Biochemist: The target is an HPr domain-containing protein: MVEREVQIKNKLGLHARPAAMVVKSVSRFKSEIRFIKDDLVVNGKSILSVMGLAAEKGSIIKIRVEGEDEDQALEELVGLFESKFGEE

The starting antibody Fv, with heavy (HC) and light (LC) chains each numbered sequentially, is: VH: QVQLVQSGAEVKKPGSSVKVSCKASGYTSTVNLINWVRQAPGQGLEYLGIIFIGYDETNYNEKFKGRVTITADKSTSTAYMELSSLRSEDTAVYYCARVELLPGLSRLIFPVWGQGTMVTVSS VL: DVVMTQSPLSLPVTLGQPASISCRSSQSLLDGSLKNYLYWFQQRPGQSPRRLIYQISNRASGVPDRFSGSGSGTDFTLKISRVEAEDVGVYYCMQQNVFSATFGQGTKLEIK

The two are predicted to dock like this:
């Protein structure tokens, strides 16, 4: 099990487009993926669940990944957040 | 302008099922959230569930879990709500309501409502 | 689930006088991870609900400026500064997140 905190850096936050990118990315991995914001823990493979975090710019999210491909999955997810989902 | 047009009124017997349609028009986007809500005669509004069209992902009010099924046909921009094992208490006007997704926020400004579909369950 | 409680449930008002409707949520709508949006709807007799106020205080297009919304945390208010005959109907508050929505019981506004 690996964890990493990331900050939402894009202006528009974790809206439908970034949420779809996240879900598409994580669907390639066998690991369990959870996103944690405050007291909410959501399934990283569900677009409704990811959008339910309502994560705006500046929000801190903990990514928790557990499984055989956990390191690769975490690296790809961190990359999406750090690249601001290709947005401003 | 977004418009939601629902299927016509239905009269059903207890124990049967009903499927109400909700067609969206005036969209240029392929990604939509549709809520389903009902209102029994003389009563308030009651949430049934939501579907994210395009991802075919749903969430249901636990009160109706197991009896309600919400589906969509992306090619026709139509959502459906099916309620099974009907009882007289299910007599109500059933509404679909669209939730607009603004770029940058997974948040609604206002749902657009369909005209409503009366479903009468009588023995 | 968030429970929305309205008061009063029945509101007789003299024409031209102000009206105030309260909505209280069982959980804070503006704090923490359960940040939700609050809306107000009007339902005239025999009609589907119509949007009035979104995100606590913003009037929907075509809504007269005599309607206003305010509040924070768990307490929210819809005000009509000067009630007119066309304002008769039932008023609902609603909270919504991406997953679900819950409504208050409704407040029936009548001209006395």
């Amino acid at each position: 099990m690996v964890e990493r905190e990331v900050q939402i850096k894009n202006k528009l936050g974790l809206h439908a487009r970034p949420a779809a990118m996240v879900v598409k990315s994580v669907s390639r991995f066998k690991s369990e993926i959870r996103f944690i914001k405050d007291d909410l823990v959501v399934n990283g493979k569900s677009i409704l669940s990811v959008m339910g975090l309502a994560a705006e710019k500046g929000s801190i999210i903990k990514i928790r990944v557990e499984g055989e491909d956990e390191d690769q999955a975490l690296e790809e997810l961190v990359g999406l957040f750090e690249s601001k989902f290709g947005e401003e | 302008q977004v418009q939601l047009v629902q299927s016509g009124a239905e009269v059903k017997k207890p124990g049967s099922s009903v499927k109400v349609s909700c067609k969206a028009s005036g969209y240029t986007s392929t990604v939509n959230l549709i809520n389903w809500v009902r209102q029994a005669p003389g009563q308030g509004l009651e949430y049934l569930g939501i579907i994210f069209i395009g991802y075919d992902e749903t969430n249901y009010n636990e009160k109706f879990k197991g009896r309600v099924t919400i589906t969509a046909d992306k090619s026709t921009s139509t959502a459906y709500m099916e309620l099974s094992s009907l009882r007289s208490e299910d007599t109500a006007v059933y509404y679909c309501a669209r939730v607009e997704l603004l770029p940058g926020l997974s948040r609604l400004i206002f749902p657009v409502w369909g005209q409503g579909t009366m479903v009468t369950v009588s023995s | 689930d968030v429970v929305m409680t309205q008061s009063p449930l029945s509101l007789p008002v003299t024409l031209g006088q102000p009206a105030s409707i309260s909505c209280r949520s069982s959980q804070s709508l503006l704090d923490g991870s359960l940040k939700n949006y609050l809306y107000w709807f009007q339902q005239r007799p025999g009609q589907s609900p119509r949007r009035l106020i979104y995100q606590i205080s913003n009037r929907a297009s075509g809504v007269p400026d005599r309607f206003s919304g305010s509040g924070s945390g768990t307490d929210f208010t819809l005000k009509i500064s000067r009630v007119e005959a066309e304002d008769v109907g039932v008023y609902y508050c609603m909270q919504q997140n991406v997953f679900s929505a819950t409504f208050g019981q409704g407040t029936k506004l009548e001209i006395k």

Structural biologist: All structures and binding effects here are a prediction model's presumably reasonable guesses, not measurements.

Biochemist: The starting parent sequence has no reliable pose, so its contacts are unknown. What is predicted for binding with HC E57H + HC P103L?

Structural biologist: Decline. This CDR-H2 and CDR-H3 mutant also lacks a dependable pose.

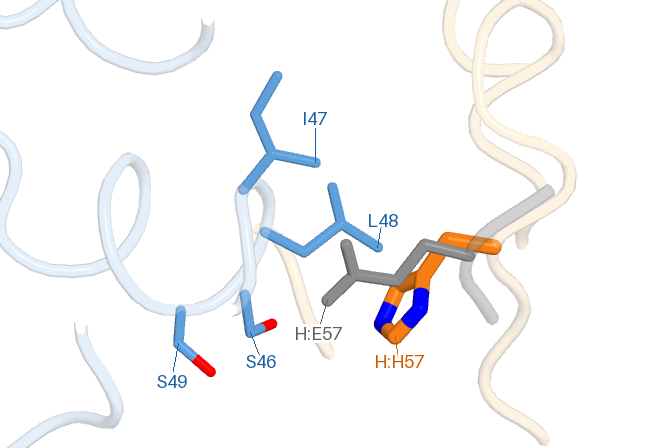
HC E57H near target Ser46 to Ser49, with the old side chain gray, the new orange and the target blue. Only one of the repeated predictions is pictured each time, with dashes for its possible hydrogen bonds; a bond that most other predictions lack is treated as absent in the text.

Biochemist: Tell me plainly, does HC Y55K + HC E57D, in CDR-H2, help or harm?

Structural biologist: It harms predicted binding. It adds a positive charge and shortens an acid, but no trustworthy contacts explain the loss.

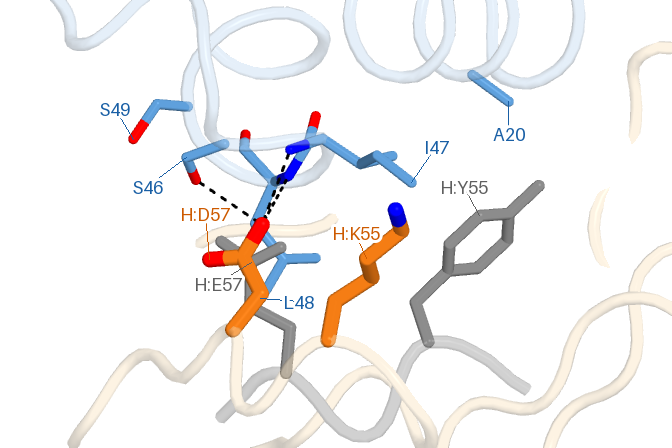
HC Y55K + HC E57D near target Ala20 and Ser46 to Ser49.

Biochemist: What affinity change is expected for HC E57Y + HC L105S?

Structural biologist: A decrease. Placement stays uncertain with this extra ring and more polar CDR-H3.

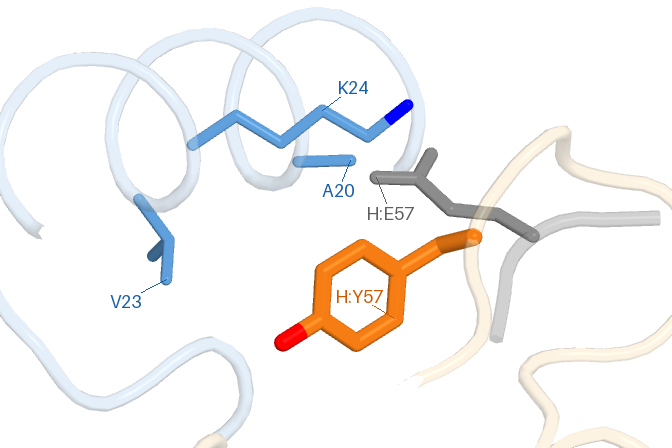
HC E57Y, overlaid near target Ala20, Val23 and Lys24.

Biochemist: Does HC F52R + HC T58Y, in CDR-H2, favour binding?

Structural biologist: It disfavours modelled binding, again without an interpretable interface.

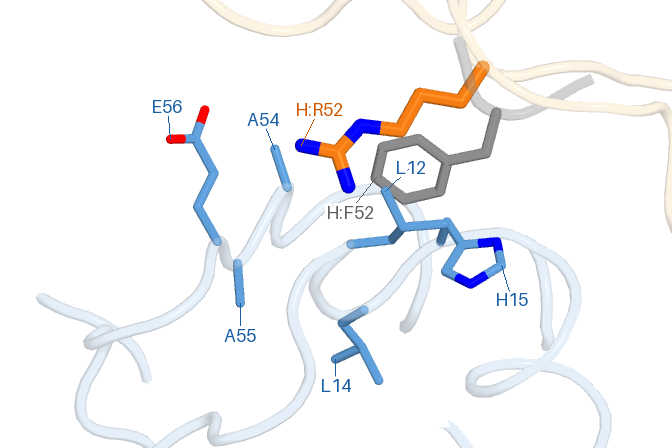
HC F52R, overlaid near target Leu12, His15 and Glu56.

Biochemist: Give me a verdict on HC E57M + LC S33R, the latter in CDR-L1.

Structural biologist: Decline, as predicted from another unsettled pose. The parent sequence stays.

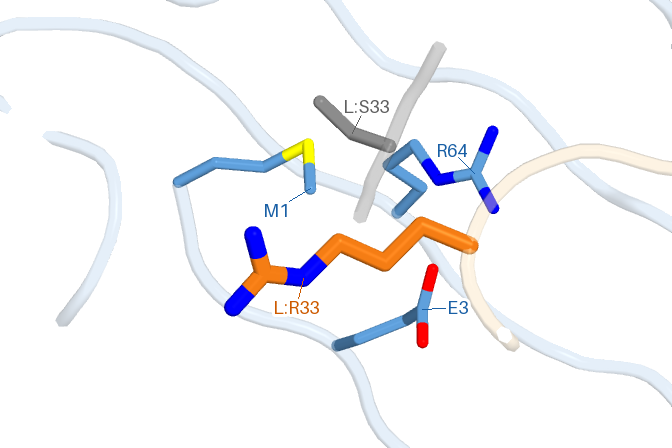
LC S33R, overlaid near target Met1, Glu3 and Arg64.

Biochemist: Does HC F52S + LC F99L, removing rings from CDR-H2 and CDR-L3, help or harm?

Structural biologist: It helps predicted binding greatly, and becomes the parent sequence. A credible pose appears, with HC Ser52 grazing target Ile47 and Leu48, and LC Leu99 resting against Leu48. Smaller side chains may let this hydrophobic helix approach, though neither replacement is tested alone.

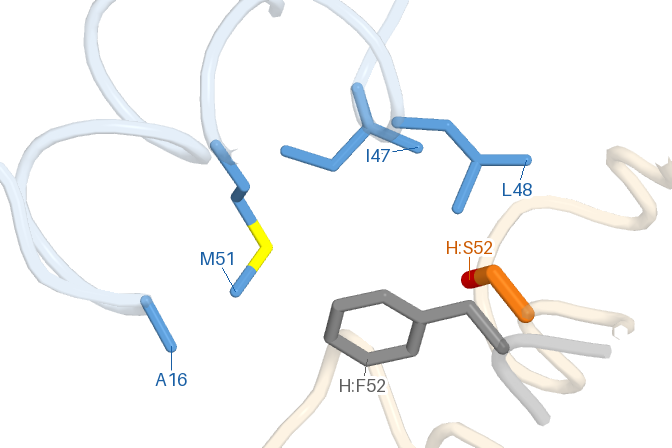
HC F52S near target Ala16, Ile47, Leu48 and Met51.

Biochemist: HC Ile50 brushes target Leu48, and LC Ser33 target Leu40. How should HC I50M + LC S33T change affinity?

Structural biologist: A decrease is expected. Neither new residue keeps a consistent contact, and HC Val31 in CDR-H1 loses target Ala16, suggesting a looser fit.

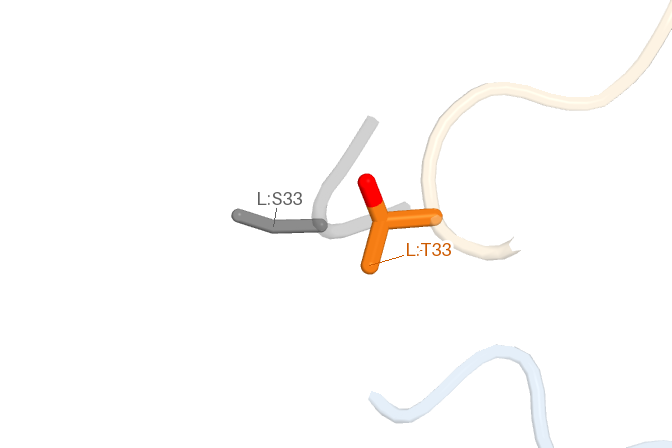
LC S33T, overlaid with no target residue nearby.

Biochemist: HC Glu57 lies against target Ser46, Ile47 and Leu48, hydrogen-bonding to Ser46 and the Ile47 backbone. LC Leu34 meets target Leu40 and Gly52. Does HC E57Y + LC L34N favour binding?

Structural biologist: It strongly disfavours predicted binding, and the pose becomes unreliable. Tyrosine probably cannot reproduce the carboxylate's hydrogen bonds, while asparagine gives up hydrophobic surface.

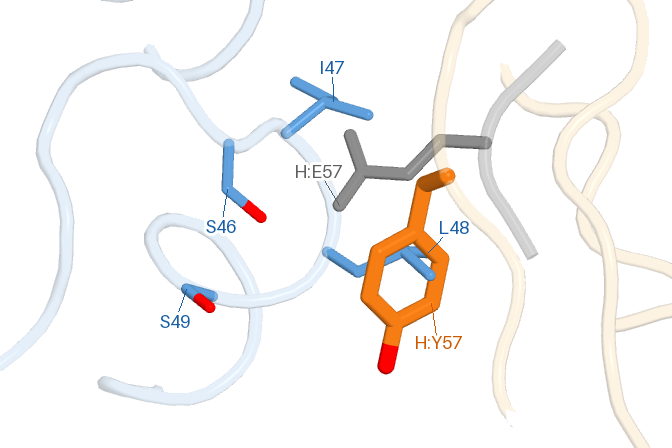
HC E57Y on the parent's pose, near target Ser46 to Ser49.

Biochemist: HC S29Q + HC E57Q changes that same glutamate and a CDR-H1 serine skimming target Ala16. Your brief verdict?

Structural biologist: A steep predicted decline, with no settled pose. Glutamine keeps roughly glutamate's shape, so the charge may matter, although HC Gln29 could also contribute.

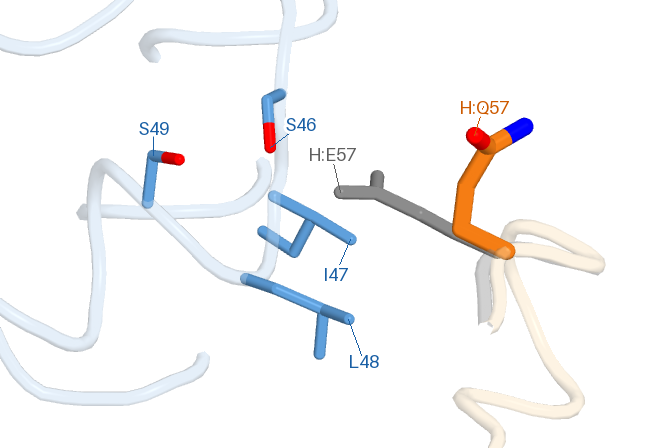
HC E57Q on the parent's pose, near target Ser46 to Ser49.

Biochemist: HC Ser52 and HC Thr58 both lightly touch target Leu48, the serine also Ile47. Does HC S52F + HC T58W help or harm?

Structural biologist: It harms computed binding. HC Phe52 packs against target Ile47 and Met51, while HC Trp58 only grazes Leu48. LC Val98 gains target Met51, but HC Val31 loses both Ile47 and Met51, so the phenyl ring may displace useful packing.

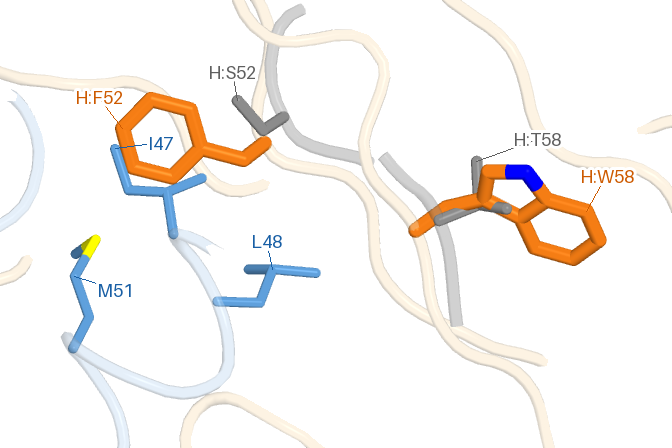
HC S52F + HC T58W near target Ile47, Leu48 and Met51.

Biochemist: In CDR-H3, HC Leu101 contacts target Met51, and HC Ser106 hydrogen-bonds to the target backbone from Ala54 to Glu56. What affinity change is expected for HC L101S + HC S106D?

Structural biologist: None to speak of, so the parent sequence stays. HC Ser101 meets target Ala16, HC Asp106 has no lasting contact, and LC Leu34 loses target Leu40. The lost interactions seem dispensable or compensated.

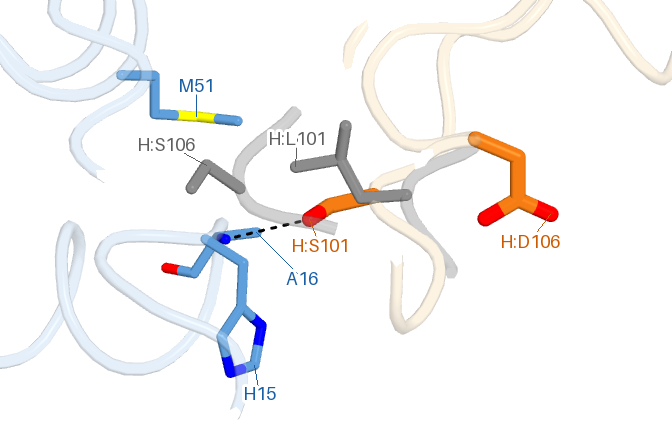
HC L101S + HC S106D, overlaid near target His15, Ala16 and Met51.

Biochemist: HC Glu57 holds target Ser46 and Ile47, whereas HC Leu105 has no regular partner. Does HC E57N + HC L105P favour binding?

Structural biologist: It heavily disfavours modelled binding, leaving no convincing pose. Neutral, shorter asparagine may miss the hydrogen bonds, and proline may distort CDR-H3.

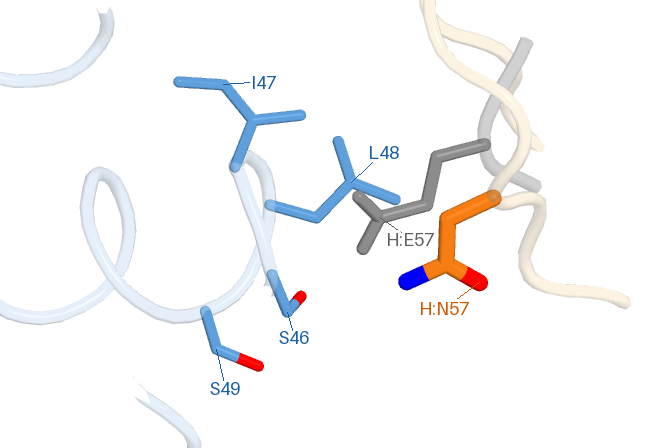
HC E57N on the parent's pose, near target Ser46 to Ser49.

Biochemist: HC Ser52 skims target Ile47 and Leu48, and LC Lys35 leans on target Ala54. A verdict on the prediction for HC S52D + LC K35M?

Structural biologist: Decline. The pose changes: HC Asp52 hydrogen-bonds to target Ser46 and contacts Leu48, while LC Met35 meets target His15. A second acid might compete with HC Glu57, or the lysine's charge may be missed.

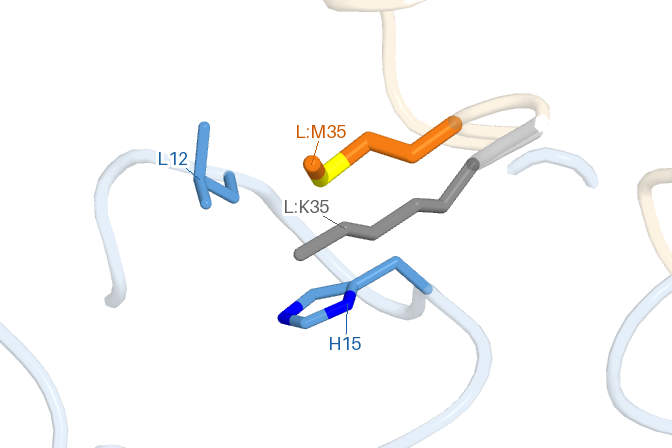
LC K35M, overlaid near target Leu12 and His15.

Biochemist: HC Tyr55 covers target Ala20, Val23 and Ile47, while LC Tyr37 just reaches target Ala54. Does HC Y55F + LC Y37Q help or harm?

Structural biologist: It helps predicted binding greatly, and is carried forward as the parent sequence. HC Phe55 keeps those contacts and adds target Lys24; LC Gln37 makes no stable contact. LC Val98 gains target Met51, and LC Leu34 loses target Leu40. Dropping the hydroxyl plausibly suits this largely nonpolar patch, but either replacement could be responsible.

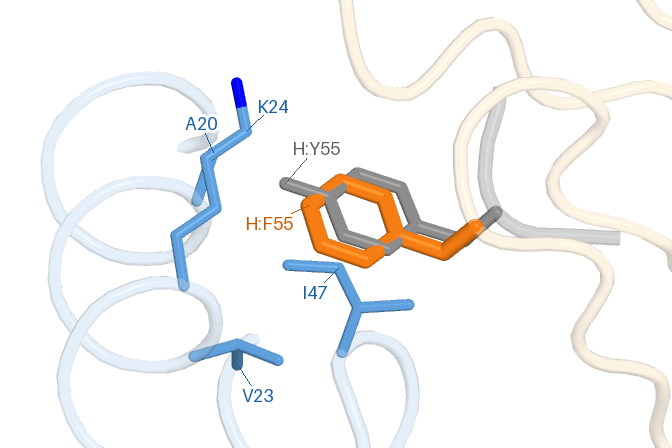
HC Y55F near target Ala20, Val23, Lys24 and Ile47.

Biochemist: Now HC Leu101 sits against target Ala16, and LC Ser33 brushes target Gly52 and Ala54. What is the expected affinity change for HC L101M + LC S33Q?

Structural biologist: Essentially none, and neither is kept. HC Met101 spans target His15, Ala16 and Met51; LC Gln33 contacts target Leu40 and hydrogen-bonds to the Gly52 backbone. The cost of ordering flexible side chains may cancel these gains.

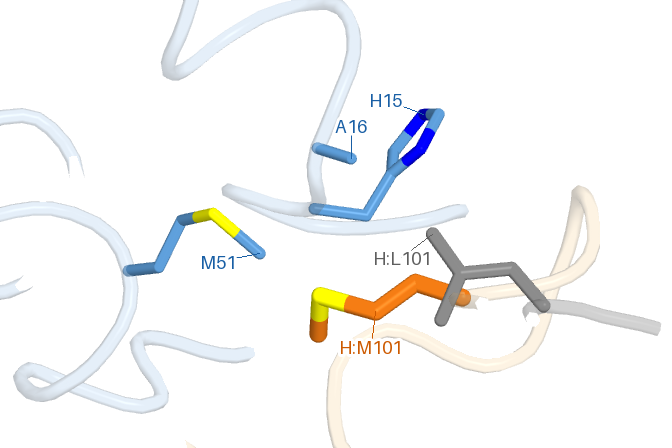
HC L101M near target His15, Ala16 and Met51.

Biochemist: HC Phe55 covers its helical patch, and LC Leu99 meets target Leu48. Does HC F55Y + LC L99F favour binding?

Structural biologist: It disfavours predicted binding. HC Tyr55 retains target Val23 and Ile47 but loses Ala20 and Lys24. LC Phe99 still meets target Leu48, and HC Ser106 gains target Ala54. The hydroxyl, the bulkier LC residue, or both may fit less well.

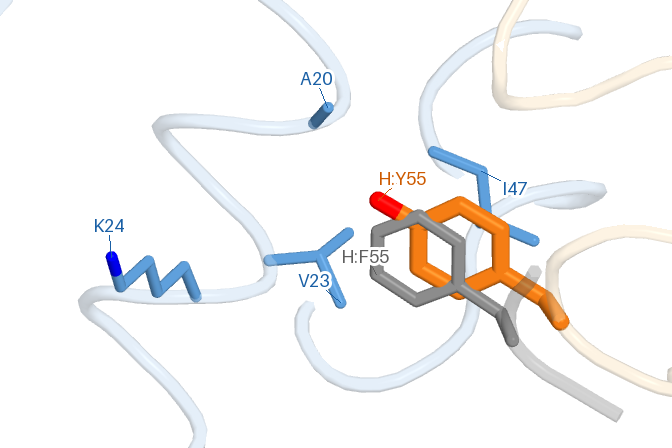
HC F55Y near target Ala20, Val23, Lys24 and Ile47.

Biochemist: HC Ser52 grazes target Ile47, and HC Asn59 target Leu48. Sum up HC S52F + HC N59F.

Structural biologist: A large predicted decline. HC Phe52 contacts target Ala16, Ile47, Leu48 and Met51, while HC Phe59 only brushes Leu48. HC Val31 loses target Ile47 and LC Val98 loses target Leu48, again suggesting that bulk pushes neighbours away.

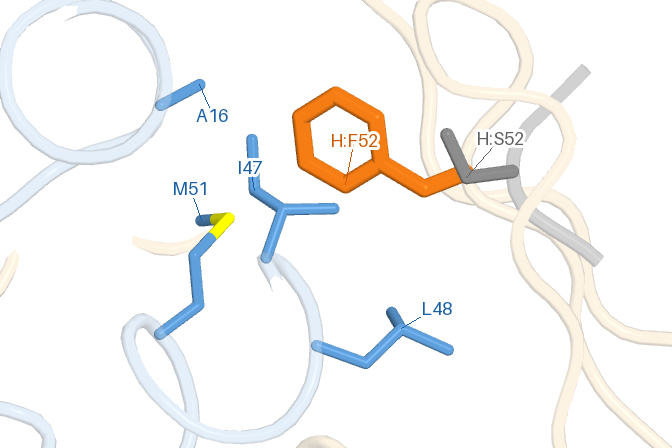
HC S52F near target Ala16, Ile47, Leu48 and Met51.

Biochemist: With that serine beside target Ile47 and HC Leu101 on target Ala16, does HC S52I + HC L101V help or harm?

Structural biologist: It harms computed binding severely. HC Ile52 presses on target Ile47 and Leu48, and HC Val101 scarcely reaches target His15. HC Val31 loses target Ile47, and HC Phe55 loses target Lys24. Since other mutants tolerate changes at HC 101, crowding at HC 52 seems the likelier cause.

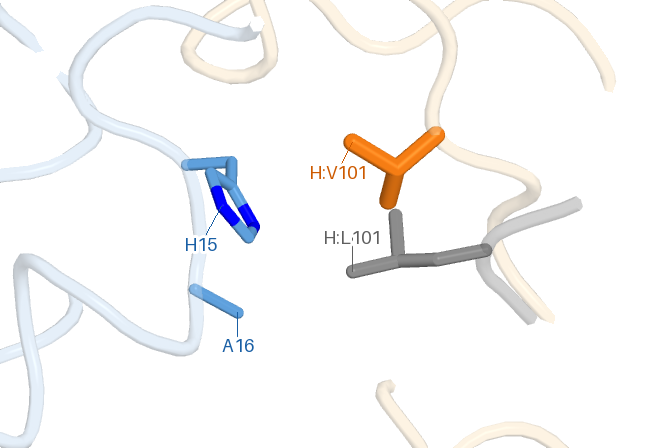
HC L101V near target His15 and Ala16.

Biochemist: Which sequence ranks best overall?

Structural biologist: The one carrying HC F52S + HC Y55F + LC Y37Q + LC F99L, predicted to bind far better than the start, with a moderately confident interface: VH: QVQLVQSGAEVKKPGSSVKVSCKASGYTSTVNLINWVRQAPGQGLEYLGIISIGFDETNYNEKFKGRVTITADKSTSTAYMELSSLRSEDTAVYYCARVELLPGLSRLIFPVWGQGTMVTVSS VL: DVVMTQSPLSLPVTLGQPASISCRSSQSLLDGSLKNQLYWFQQRPGQSPRRLIYQISNRASGVPDRFSGSGSGTDFTLKISRVEAEDVGVYYCMQQNVLSATFGQGTKLEIK

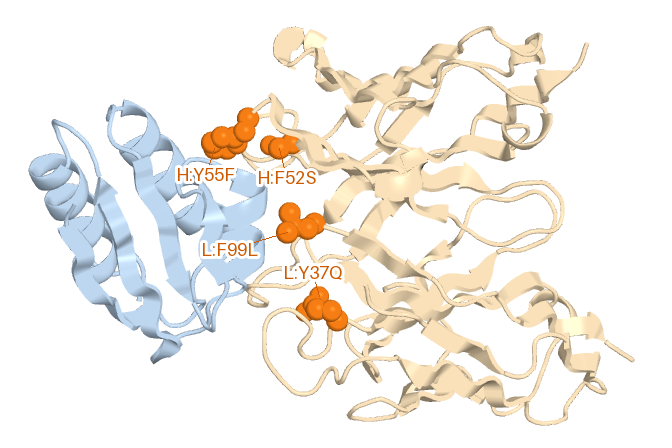
The final complex, with the target pale blue, the binder pale orange and replaced side chains as orange spheres.

Biochemist: What does this target want from a binder?

Structural biologist: The predictions favour glutamate at HC 57, hydrogen-bonding to target Ser46 and the backbone of Ile47 and Leu48, where a helix's exposed amides would suit a carboxylate. Around it they favour nonpolar packing: HC Phe55 on target Ala20, Val23, Lys24 and Ile47; HC Val31 on target Ala16, Ile47 and Met51; LC Val98 on target Leu48 and Met51; and LC Leu99 on target Leu48. Positively charged HC Arg107 and LC Lys35 form salt bridges with target Glu56, while HC 101 and HC 106 appear more tolerant.

They argue against replacing HC Glu57, or putting anything bulky or acidic in place of the small HC Ser52, even when that adds contacts. Because the replacements come in pairs, each single-position preference remains an inference.